The target was a DUF4351 domain-containing protein from Halanaerobium saccharolyticum: MREEGKLAGKKEGIREGFLDGRKEGKKEELIETIVRLTTKKLEINSLSPKLEEKLDNTELRTLKIIRDNLLTIESLEDLEEYLN

The starting antibody Fv, with its heavy chain (HC) and light chain (LC) each numbered sequentially, was: VH: EVQLQESGPSLVKPSQTLSLTCSVTGDSVTSRSWSWIRKFPGNKLEYMGYISSDGNTLYHPSLKSRISITRDTSKNQHYLQLSSVTTEDTATYYCANRSLQYWGEGTLVTVSA VL: DIVLTQSPATLSVTPGDSVSLSCRASQSISQLLHWYQQKSHESPRLLIKYSGLLLSGIPSRFSGSGSGTDFTLSINSVETEDFGMYFCQQSFQKLRTFGGGTKLEIK

This is the structural model for those sequences.
């Protein structure tokens, strides 16, 4: 039945898009958290555009490591050390 | 790319001050932290300390009374001074960036009468 | 000080063998453990960051694992260029420390 196969394929495509959106949302939320907590801890208004670009290009695994060790970050260089 | 090169004497007498220079190319000496590490005979590594981008220092507690890490912006260099050396300070000395990814070639310093 | 204890002190193997090197920390250091290789007359070479992140250009036969206090560097099918010293290093504290090293040598 072509209609059922077409509907199943459409439903699966929507599901994959939703999961991809959740991954991007989790990464973006984590980056926002790192930026907010780091700037608050260091008493600065913002990170440089270059440093934010490095965060945007950082793998989720590394971002989780940064989050889990935020208490050890006492300078912008401490943060940048994670980012290569 | 960042490149690091140690220089200084290879032989120092006991009780003297060991002075080494790290020349930095590919980056500014004031833009990041720079570290010194030494490797003893027997392959033991010791992190000696760093100077941060804002000029603050952190030193290994066992060296704190004898060590000084400084920098010269005009020459793009940073320096290690270790006073009152003994034969126990014989080692290969390395400079490195803070993350210890970029290392100099190392320089062997022998402390001998 | 965070003490890193590496074992064994020496591994004697034949090329083609697979090996594991151990690093144990005196307190939890999360995943902030890094692995270096140092061959004779060379500077240390960073292989793995953060327990398991293989650096670009490092052969895929190297891998790392662990979190907390127990960490492992694995080399699947050792090649002749892999012989040398291996060190672990922690970045949990600003005062970095290194393990005592494991010498990987040909049997």
């Amino acid at each position: 039945m072509r209609e059922e196969g077409k509907l199943a394929g459409k439903k699966e495509g929507i599901r994959e898009g939703f999961l991809d959106g959740r991954k991007e949302g989790k990464k973006e939320e984590l980056i926002e958290t790192i930026v907010r907590l780091t700037t608050k801890k260091l008493e600065i208004n913002s990170l440089s555009p270059k440093l934010e670009e490095k965060l945007d290009n950082t793998e989720l695994r590394t971002l989780k490591i940064i989050r889990d060790n935020l208490l050890t970050i006492e300078s912008l260089e401490d943060l940048e050390e994670y980012l290569n | 790319e960042v490149q690091l090169q140690e220089s200084g004497p290879s032989l120092v007498k006991p009780s003297q001050t060991l002075s080494l220079t790290c020349s930095v190319t590919g980056d500014s000496v004031t833009s990041r932290s720079w570290s010194w590490i030494r490797k003893f005979p027997g392959n033991k590594l010791e992190y000696m300390g760093y100077i941060s981008s804002d000029g603050n220092t952190l030193y290994h507690p066992s060296l704190k009374s004898r060590i000084s890490i400084t920098r010269d912006t005009s020459k793009n260099q940073h320096y290690l001074q270790l006073s009152s050396v003994t034969t126990e300070d014989t080692a290969t000395y390395y400079c490195a960036n803070r993350s210890l990814q970029y290392w100099g070639e190392g320089t062997l310093v022998t402390v001998s009468a | 000080d965070i003490v890193l204890t590496q074992s064994p002190a020496t591994l004697s193997v034949t090329p083609g063998d697979s090996v594991s090197l151990s690093c144990r920390a005196s307190q939890s250091i999360s995943q902030l453990l890094h692995w270096y290789q140092q061959k004779s007359h060379e500077s240390p070479r960073l292989l793995i960051k953060y327990s398991g992140l293989l650096l670009s250009g490092i052969p895929s036969r190297f891998s790392g694992s662990g979190s907390g206090t127990d960490f492992t560097l694995s080399i699947n099918s050792v090649e002749t260029e892999d012989f040398g010293m291996y060190f672990c290093q922690q970045s949990f504290q600003k005062l970095r420390t290194f393990g005592g090293g494991t010498k990987l040598e040909i049997k």

Every structure and change in binding described here was computed rather than measured.

Per the model, the first mutant, HC Ser33His/Gln101Leu with LC Leu32Asn, probably impaired recognition of the target severely. HC Ser33 had hydrogen-bonded to target Glu77, LC Leu32 had rested against target Asn69 and Tyr82, and HC Gln101 had only grazed target Asn84. The mutant could not be placed reliably, perhaps because two contact sites were disturbed at once. The starting Fv remained the working design.

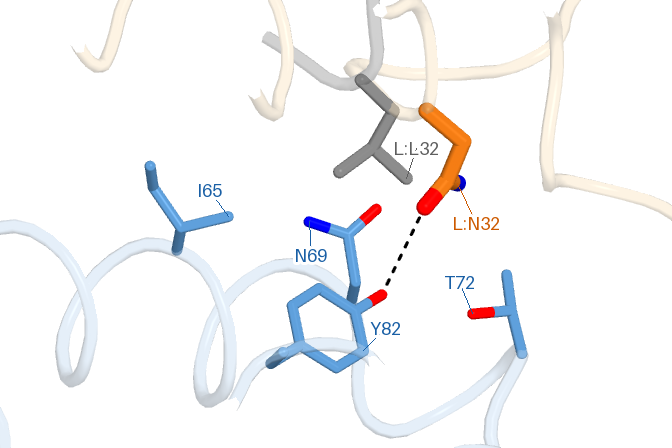
LC Leu32Asn near target Asn69 and Tyr82, with the old side chain gray, the new one orange and target residues blue. These views use one predicted model apiece and draw its polar contacts as dashes; only those that persist from model to model count as bonds in the text.

HC Ser53Asp with LC Leu32Met/Lys94Asn sent predicted binding far below that of the working design. The edits removed the salt bridges from LC Lys94 to target Glu74 and Asp78, altered the LC residue lying against target Tyr82, and put an acid near target Glu77. No dependable complex emerged, so a poorer charge match was only a plausible explanation.

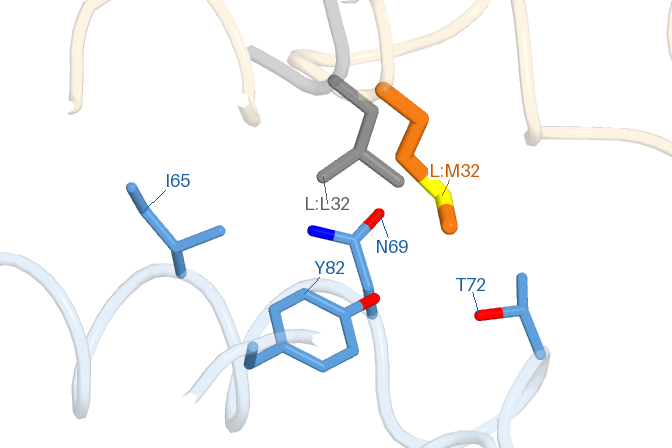
LC Leu32Met near target Ile65, Asn69 and Tyr82.

The computed effect of HC Arg32Glu with LC Gln31His/Gln93Arg was roughly neutral, and the mutant was not kept. The salt bridge from HC Arg32 to target Glu80 disappeared, but HC Ser53 gained hydrogen bonds to target Glu77, possibly in compensation. LC His31 lay against target Ile65 as glutamine had, and LC position 93 made no lasting contact either way.

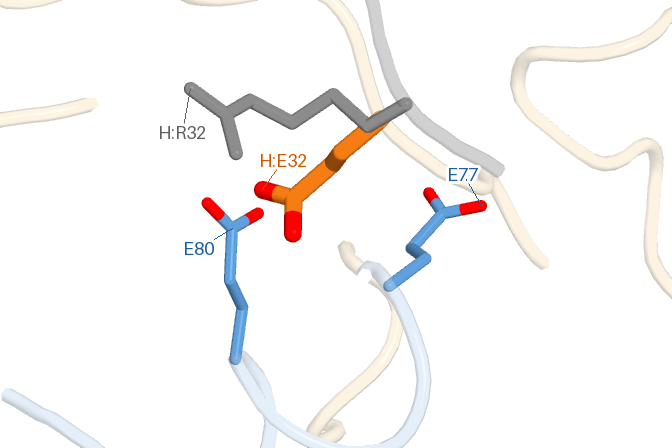
HC Arg32Glu beside target Glu77 and Glu80.

On this prediction, HC Ser33Tyr with LC Phe92Arg would make binding weaker. The tyrosine leaned on target Glu77 without serine's hydrogen bonds, likely a poor trade beside a carboxylate. LC Arg92 only brushed target Thr72, much as phenylalanine had, and LC Leu32 lost its packing against target Tyr82.

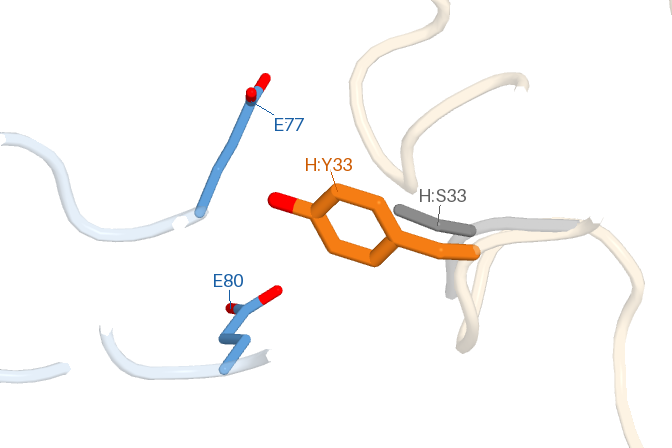
HC Ser33Tyr near target Glu77 and Glu80, with the old binder overlaid on the new pose.

With HC Arg32Gln/Ser33Gly/Ser99Pro introduced, the modelled affinity rose, and this mutant became the working design. HC Gln32 gave up the bridge to target Glu80, HC Gly33 kept the backbone hydrogen bond to target Glu77, and HC Pro99 packed against target Glu81 as serine had. Target Glu77 also gained hydrogen bonds from HC Ser53 and a salt bridge from HC Arg98. The HC loops may have settled more closely around that glutamate, though no single edit could be credited.

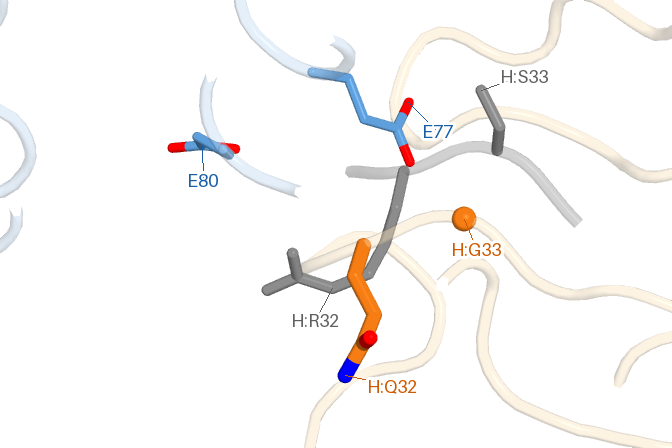
HC Arg32Gln/Ser33Gly beside target Glu77 and Glu80.

The LC Lys49Leu/Leu53Ile mutant was assessed next, and its predicted binding was on par with the working design's. LC Leu49, in the framework, lost lysine's faint contacts, while LC Ile53 in CDR-L2 drew closer to target Arg61. A backbone hydrogen bond to that arginine passed from LC Tyr50 to LC Gly52, and LC Gln31 slipped off target Ile65. Gains and losses seemingly cancelled, and the working design stood.

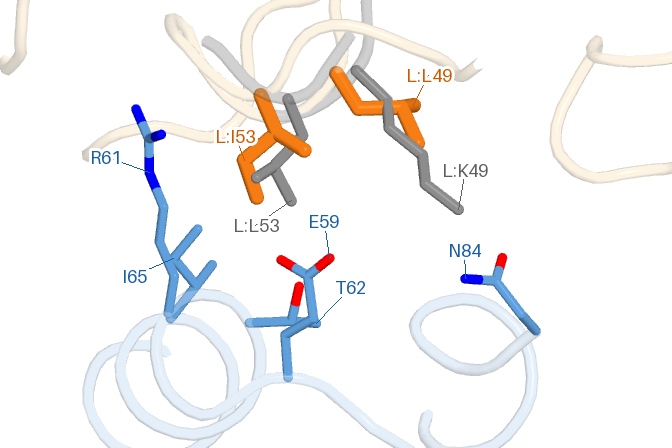
LC Lys49Leu/Leu53Ile near target Arg61, Thr62 and Asn84.

According to the model, LC Leu32Pro/Gly52Leu/Arg96Ser probably did great harm to recognition. Serine could not replace the salt bridge from LC Arg96 to target Glu81, and proline may have distorted CDR-L1 where leucine had met target Asn69 and Tyr82. LC Leu52 added bulk near target Arg61. Without a trustworthy structure, these remained possible causes only.

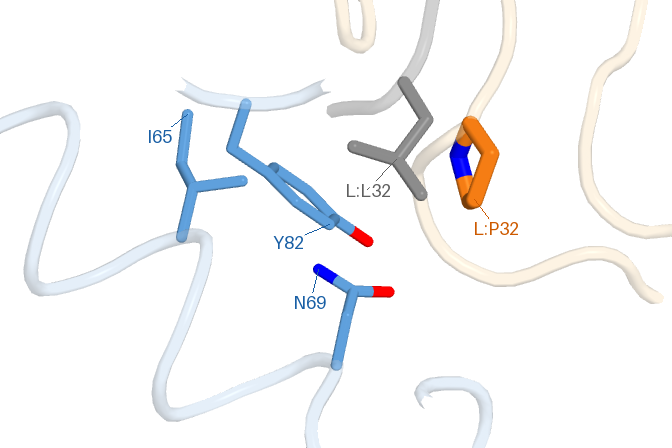
LC Leu32Pro near target Ile65, Asn69 and Tyr82.

LC Ser30Arg/Leu53Gln/Arg96Leu took computed binding sharply down from the working design. LC Ser30 had hydrogen-bonded to target Asn69, while LC Leu53 had been peripheral. The new contacts could not be determined, but this mutant, like the previous one, removed the positive charge facing target Glu81, suggesting that the pairing mattered.

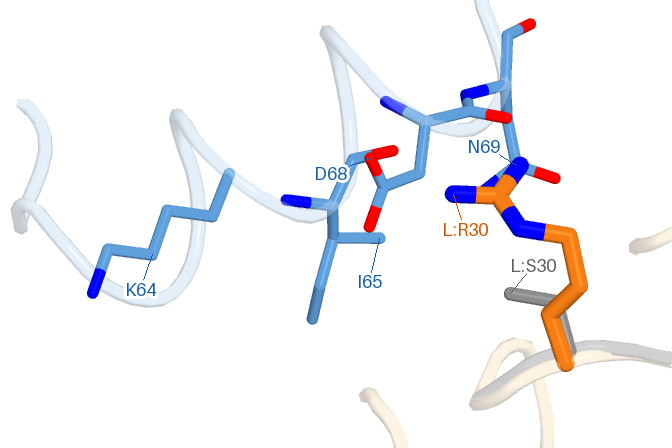
LC Ser30Arg near target Asp68 and Asn69, with the mutant overlaid on the earlier design's pose.

The predicted effect of HC Ser53Asp with LC Gly52Leu/Phe92Pro was a reduction in binding. HC Asp53 retained a backbone hydrogen bond to target Glu77 but replaced serine's side-chain bond with a like charge, presumably a repulsive one. LC Leu52 gained packing against target Arg61, and LC Pro92 fell out of contact. The hydrogen bonds from LC Ser30 to target Asn69 and from LC Tyr50 to target Arg61 were also lost.

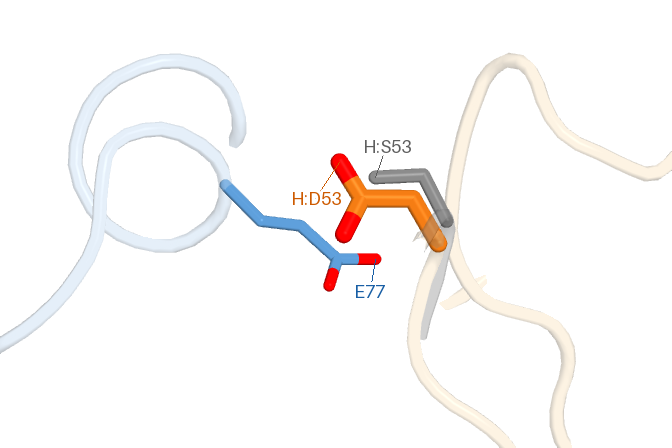
HC Ser53Asp beside target Glu77.

By this calculation, HC Gln32Arg/Gly33Ala with LC Leu53Ile would leave binding about the same, so the edits were not adopted. HC Arg32 now sat near the like-charged target Lys54 instead of bridging to target Glu80. HC Ala33 kept the backbone bond to target Glu77, although HC Arg98 lost its bridge there. LC Ile53 packed against target Arg61 as LC Tyr50 lost its bond to it. The contacts did not readily explain why these losses cost so little.

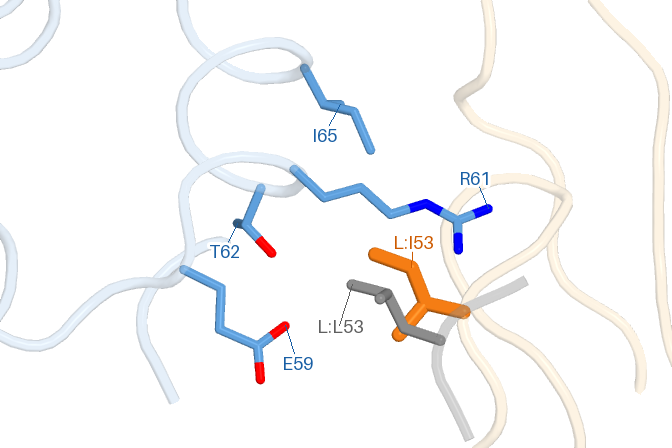
LC Leu53Ile near target Glu59, Arg61 and Thr62.

With HC Ser53Lys and LC Leu53Ile in place, the expected affinity rose, and both edits entered the working design. HC Lys53 kept the backbone bond to target Glu77, lay along that residue and formed a salt bridge with target Glu80. LC Ile53 again met target Arg61, and LC Tyr50 again lost its bond. A long, positive side chain plausibly suited this acidic patch, though neither edit was tested alone.

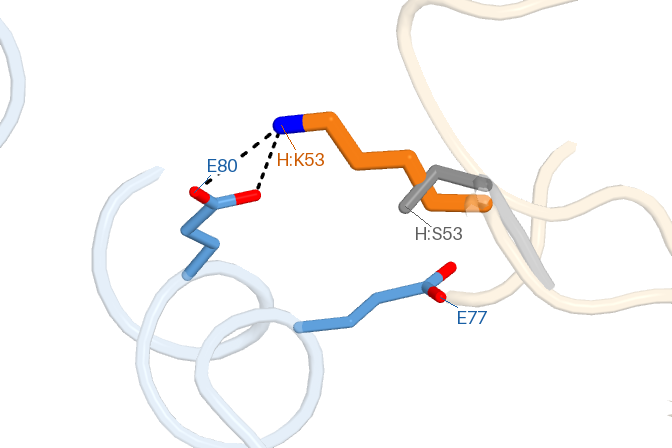
HC Ser53Lys beside target Glu77 and Glu80.

Next came LC Ser30Asn/Lys94Arg/Arg96Lys, whose modelled binding was stronger than the working design's, and all three edits were carried forward. LC Asn30 added packing to the existing hydrogen bond with target Asn69. LC Arg94 bridged to target Asp78 but not Glu74, and LC Lys96 preserved the bridge to target Glu81. Nearby, LC Gln31 gained hydrogen bonds to target Asp68 and Asn69, and LC Phe92 settled against target Thr72. With the charges conserved, the benefit may have come from a closer fit.

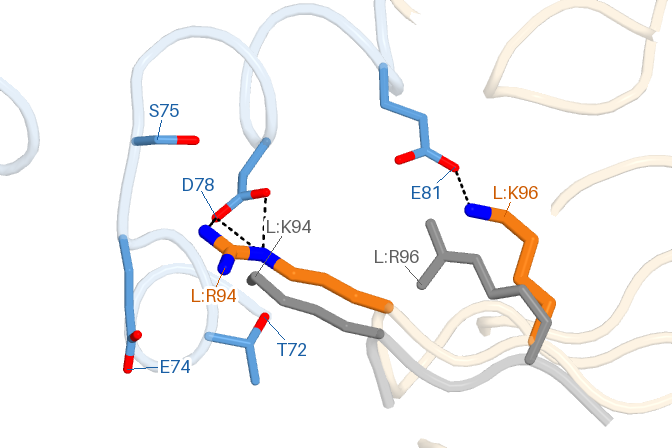
LC Lys94Arg/Arg96Lys near target Glu74, Asp78 and Glu81.

Per the model, HC Ser52Asp with LC Asn30His/Lys49Tyr probably weakened recognition greatly. The edits put an acid near target Glu77, replaced a partner of target Asn69, and set a ring in the framework near target Asn84. No credible binding arrangement was found, so the cause stayed unclear.

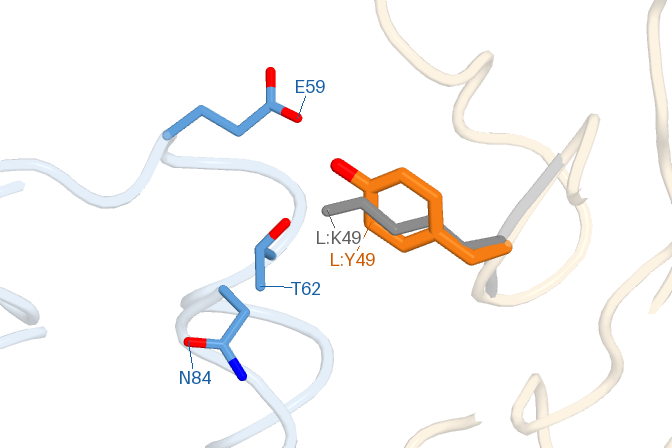
LC Lys49Tyr near target Glu59, Thr62 and Asn84, with the mutant overlaid on the earlier design's pose.

HC Gly33Ser with LC Gln31His/Arg94Lys brought predicted binding down relative to the working design. HC Ser33 exchanged the backbone bond to target Glu77 for a side-chain one, and HC Arg98 lost hold of that glutamate. LC His31 still touched target Ile65 but lacked glutamine's bonds to target Asp68 and Asn69, while LC Phe92 left target Thr72. The bridge regained between LC Lys94 and target Glu74 apparently did not compensate.

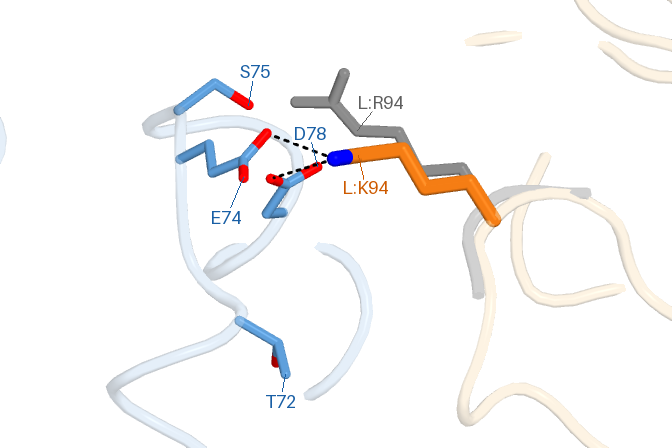
LC Arg94Lys near target Thr72, Glu74 and Asp78.

The computed effect of HC Gly33Ser/Arg98Lys with LC Ile53Arg was a large reduction in binding. HC Arg98 had bridged to target Glu77, Asp78 and Glu81, whereas lysine reached only the last, perhaps because one amine cannot span what a broad guanidinium group can. HC positions 33 and 53 both lost their backbone bonds to target Glu77, and LC Arg53 merely skimmed target Arg61, where isoleucine had packed.

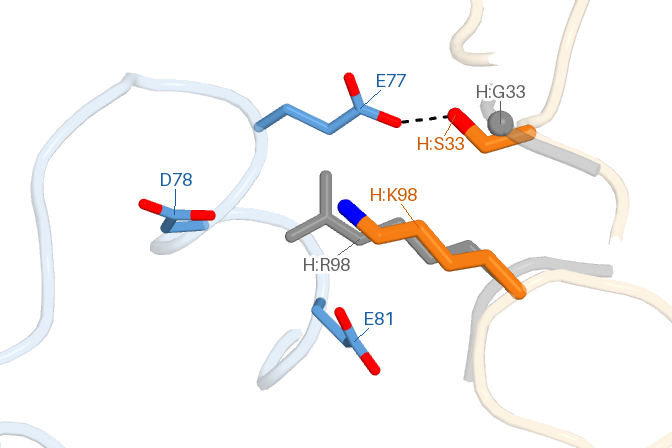
HC Gly33Ser/Arg98Lys near target Glu77, Asp78 and Glu81.

On this prediction, LC Gln31His/Arg94Lys would weaken binding. Again the bonds to target Asp68 and Asn69 and the packing against target Thr72 vanished, while the bridge to target Glu74 returned. This pair was therefore harmful even without HC Gly33Ser. LC His31 may have been tolerated in the third mutant because glutamine had not yet formed those hydrogen bonds.

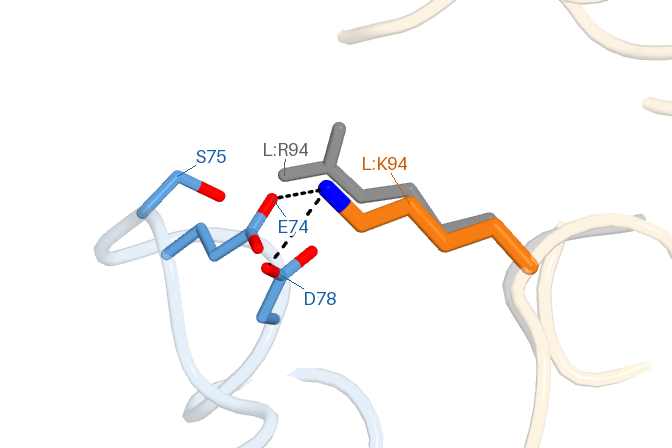
LC Arg94Lys near target Glu74, Ser75 and Asp78.

With HC Gln32Asn/Asp54Gln/Arg98Glu introduced, the modelled affinity fell steeply. HC Glu98 replaced arginine's salt bridges with a negative charge close to target Glu81, a likely source of repulsion. HC positions 32 and 54 remained marginal, while the backbone bonds from HC Gly33 to target Glu77 and from LC Gly52 to target Arg61 were lost.

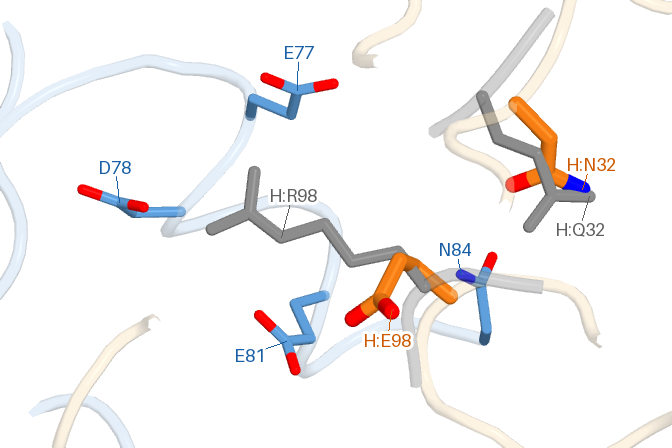
HC Gln32Asn/Arg98Glu near target Glu77, Asp78, Glu81 and Asn84.

The mutant carrying HC Arg98Tyr with LC Leu32Ile was then assessed, and its predicted binding was far weaker than the working design's. HC Tyr98 rested against target Glu81 but could form no salt bridges. LC Ile32 kept leucine's contacts with target Asn69 and Tyr82. Lost charge pairing was thus a reasonable inference, though the edits were not separated.

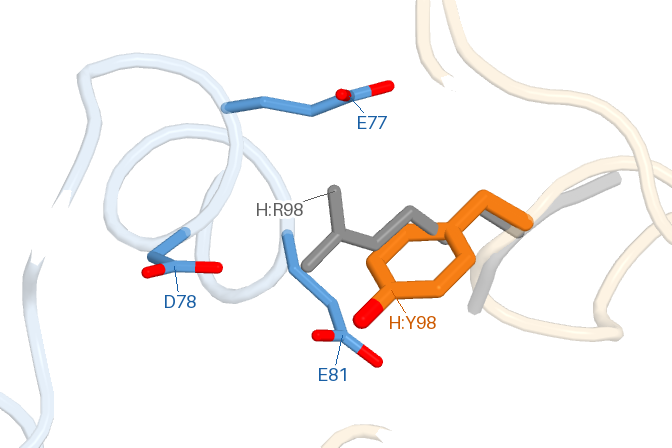
HC Arg98Tyr near target Glu77, Asp78 and Glu81.

The best design overall was the twelfth mutant, predicted to bind far better than the starting Fv. It carried HC Arg32Gln/Ser33Gly/Ser53Lys/Ser99Pro and LC Ser30Asn/Leu53Ile/Lys94Arg/Arg96Lys: VH: EVQLQESGPSLVKPSQTLSLTCSVTGDSVTSQGWSWIRKFPGNKLEYMGYISKDGNTLYHPSLKSRISITRDTSKNQHYLQLSSVTTEDTATYYCANRPLQYWGEGTLVTVSA VL: DIVLTQSPATLSVTPGDSVSLSCRASQSINQLLHWYQQKSHESPRLLIKYSGILLSGIPSRFSGSGSGTDFTLSINSVETEDFGMYFCQQSFQRLKTFGGGTKLEIK

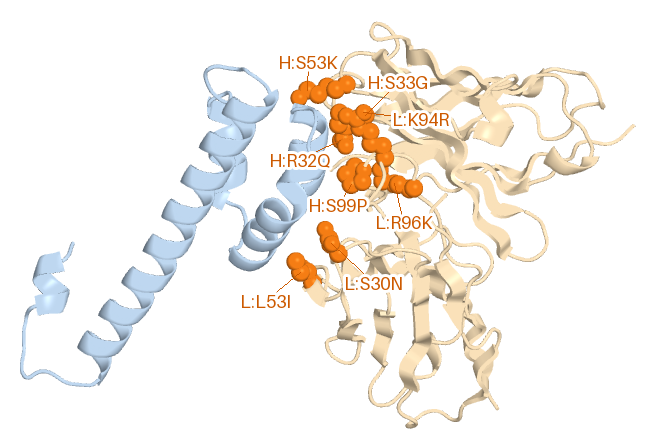
The final complex, with the target pale blue, the binder pale orange and side chains that differ from the start as orange spheres.

The predictions favored a binder that met the acidic target residues Glu77, Asp78, Glu80 and Glu81 with well-placed positive charges: HC Arg98, HC Lys53, LC Arg94 and LC Lys96. Alongside them, a tiny residue at HC 33 kept a backbone bond to target Glu77, and HC Pro99 lay against target Glu81. Amides at LC 30 and 31 suited target Asp68 and Asn69, while nonpolar or aromatic side chains at LC 32, 50, 53 and 92 covered target Arg61, Ile65, Thr72 and Tyr82. Because the edits came in groups, each individual preference was an inference. The predictions disfavored mutants that replaced HC Arg98, even with lysine, removed the charge at LC 94 or 96, put a ring at HC 33, disturbed LC Leu32, or placed an acid at HC 52 or 53.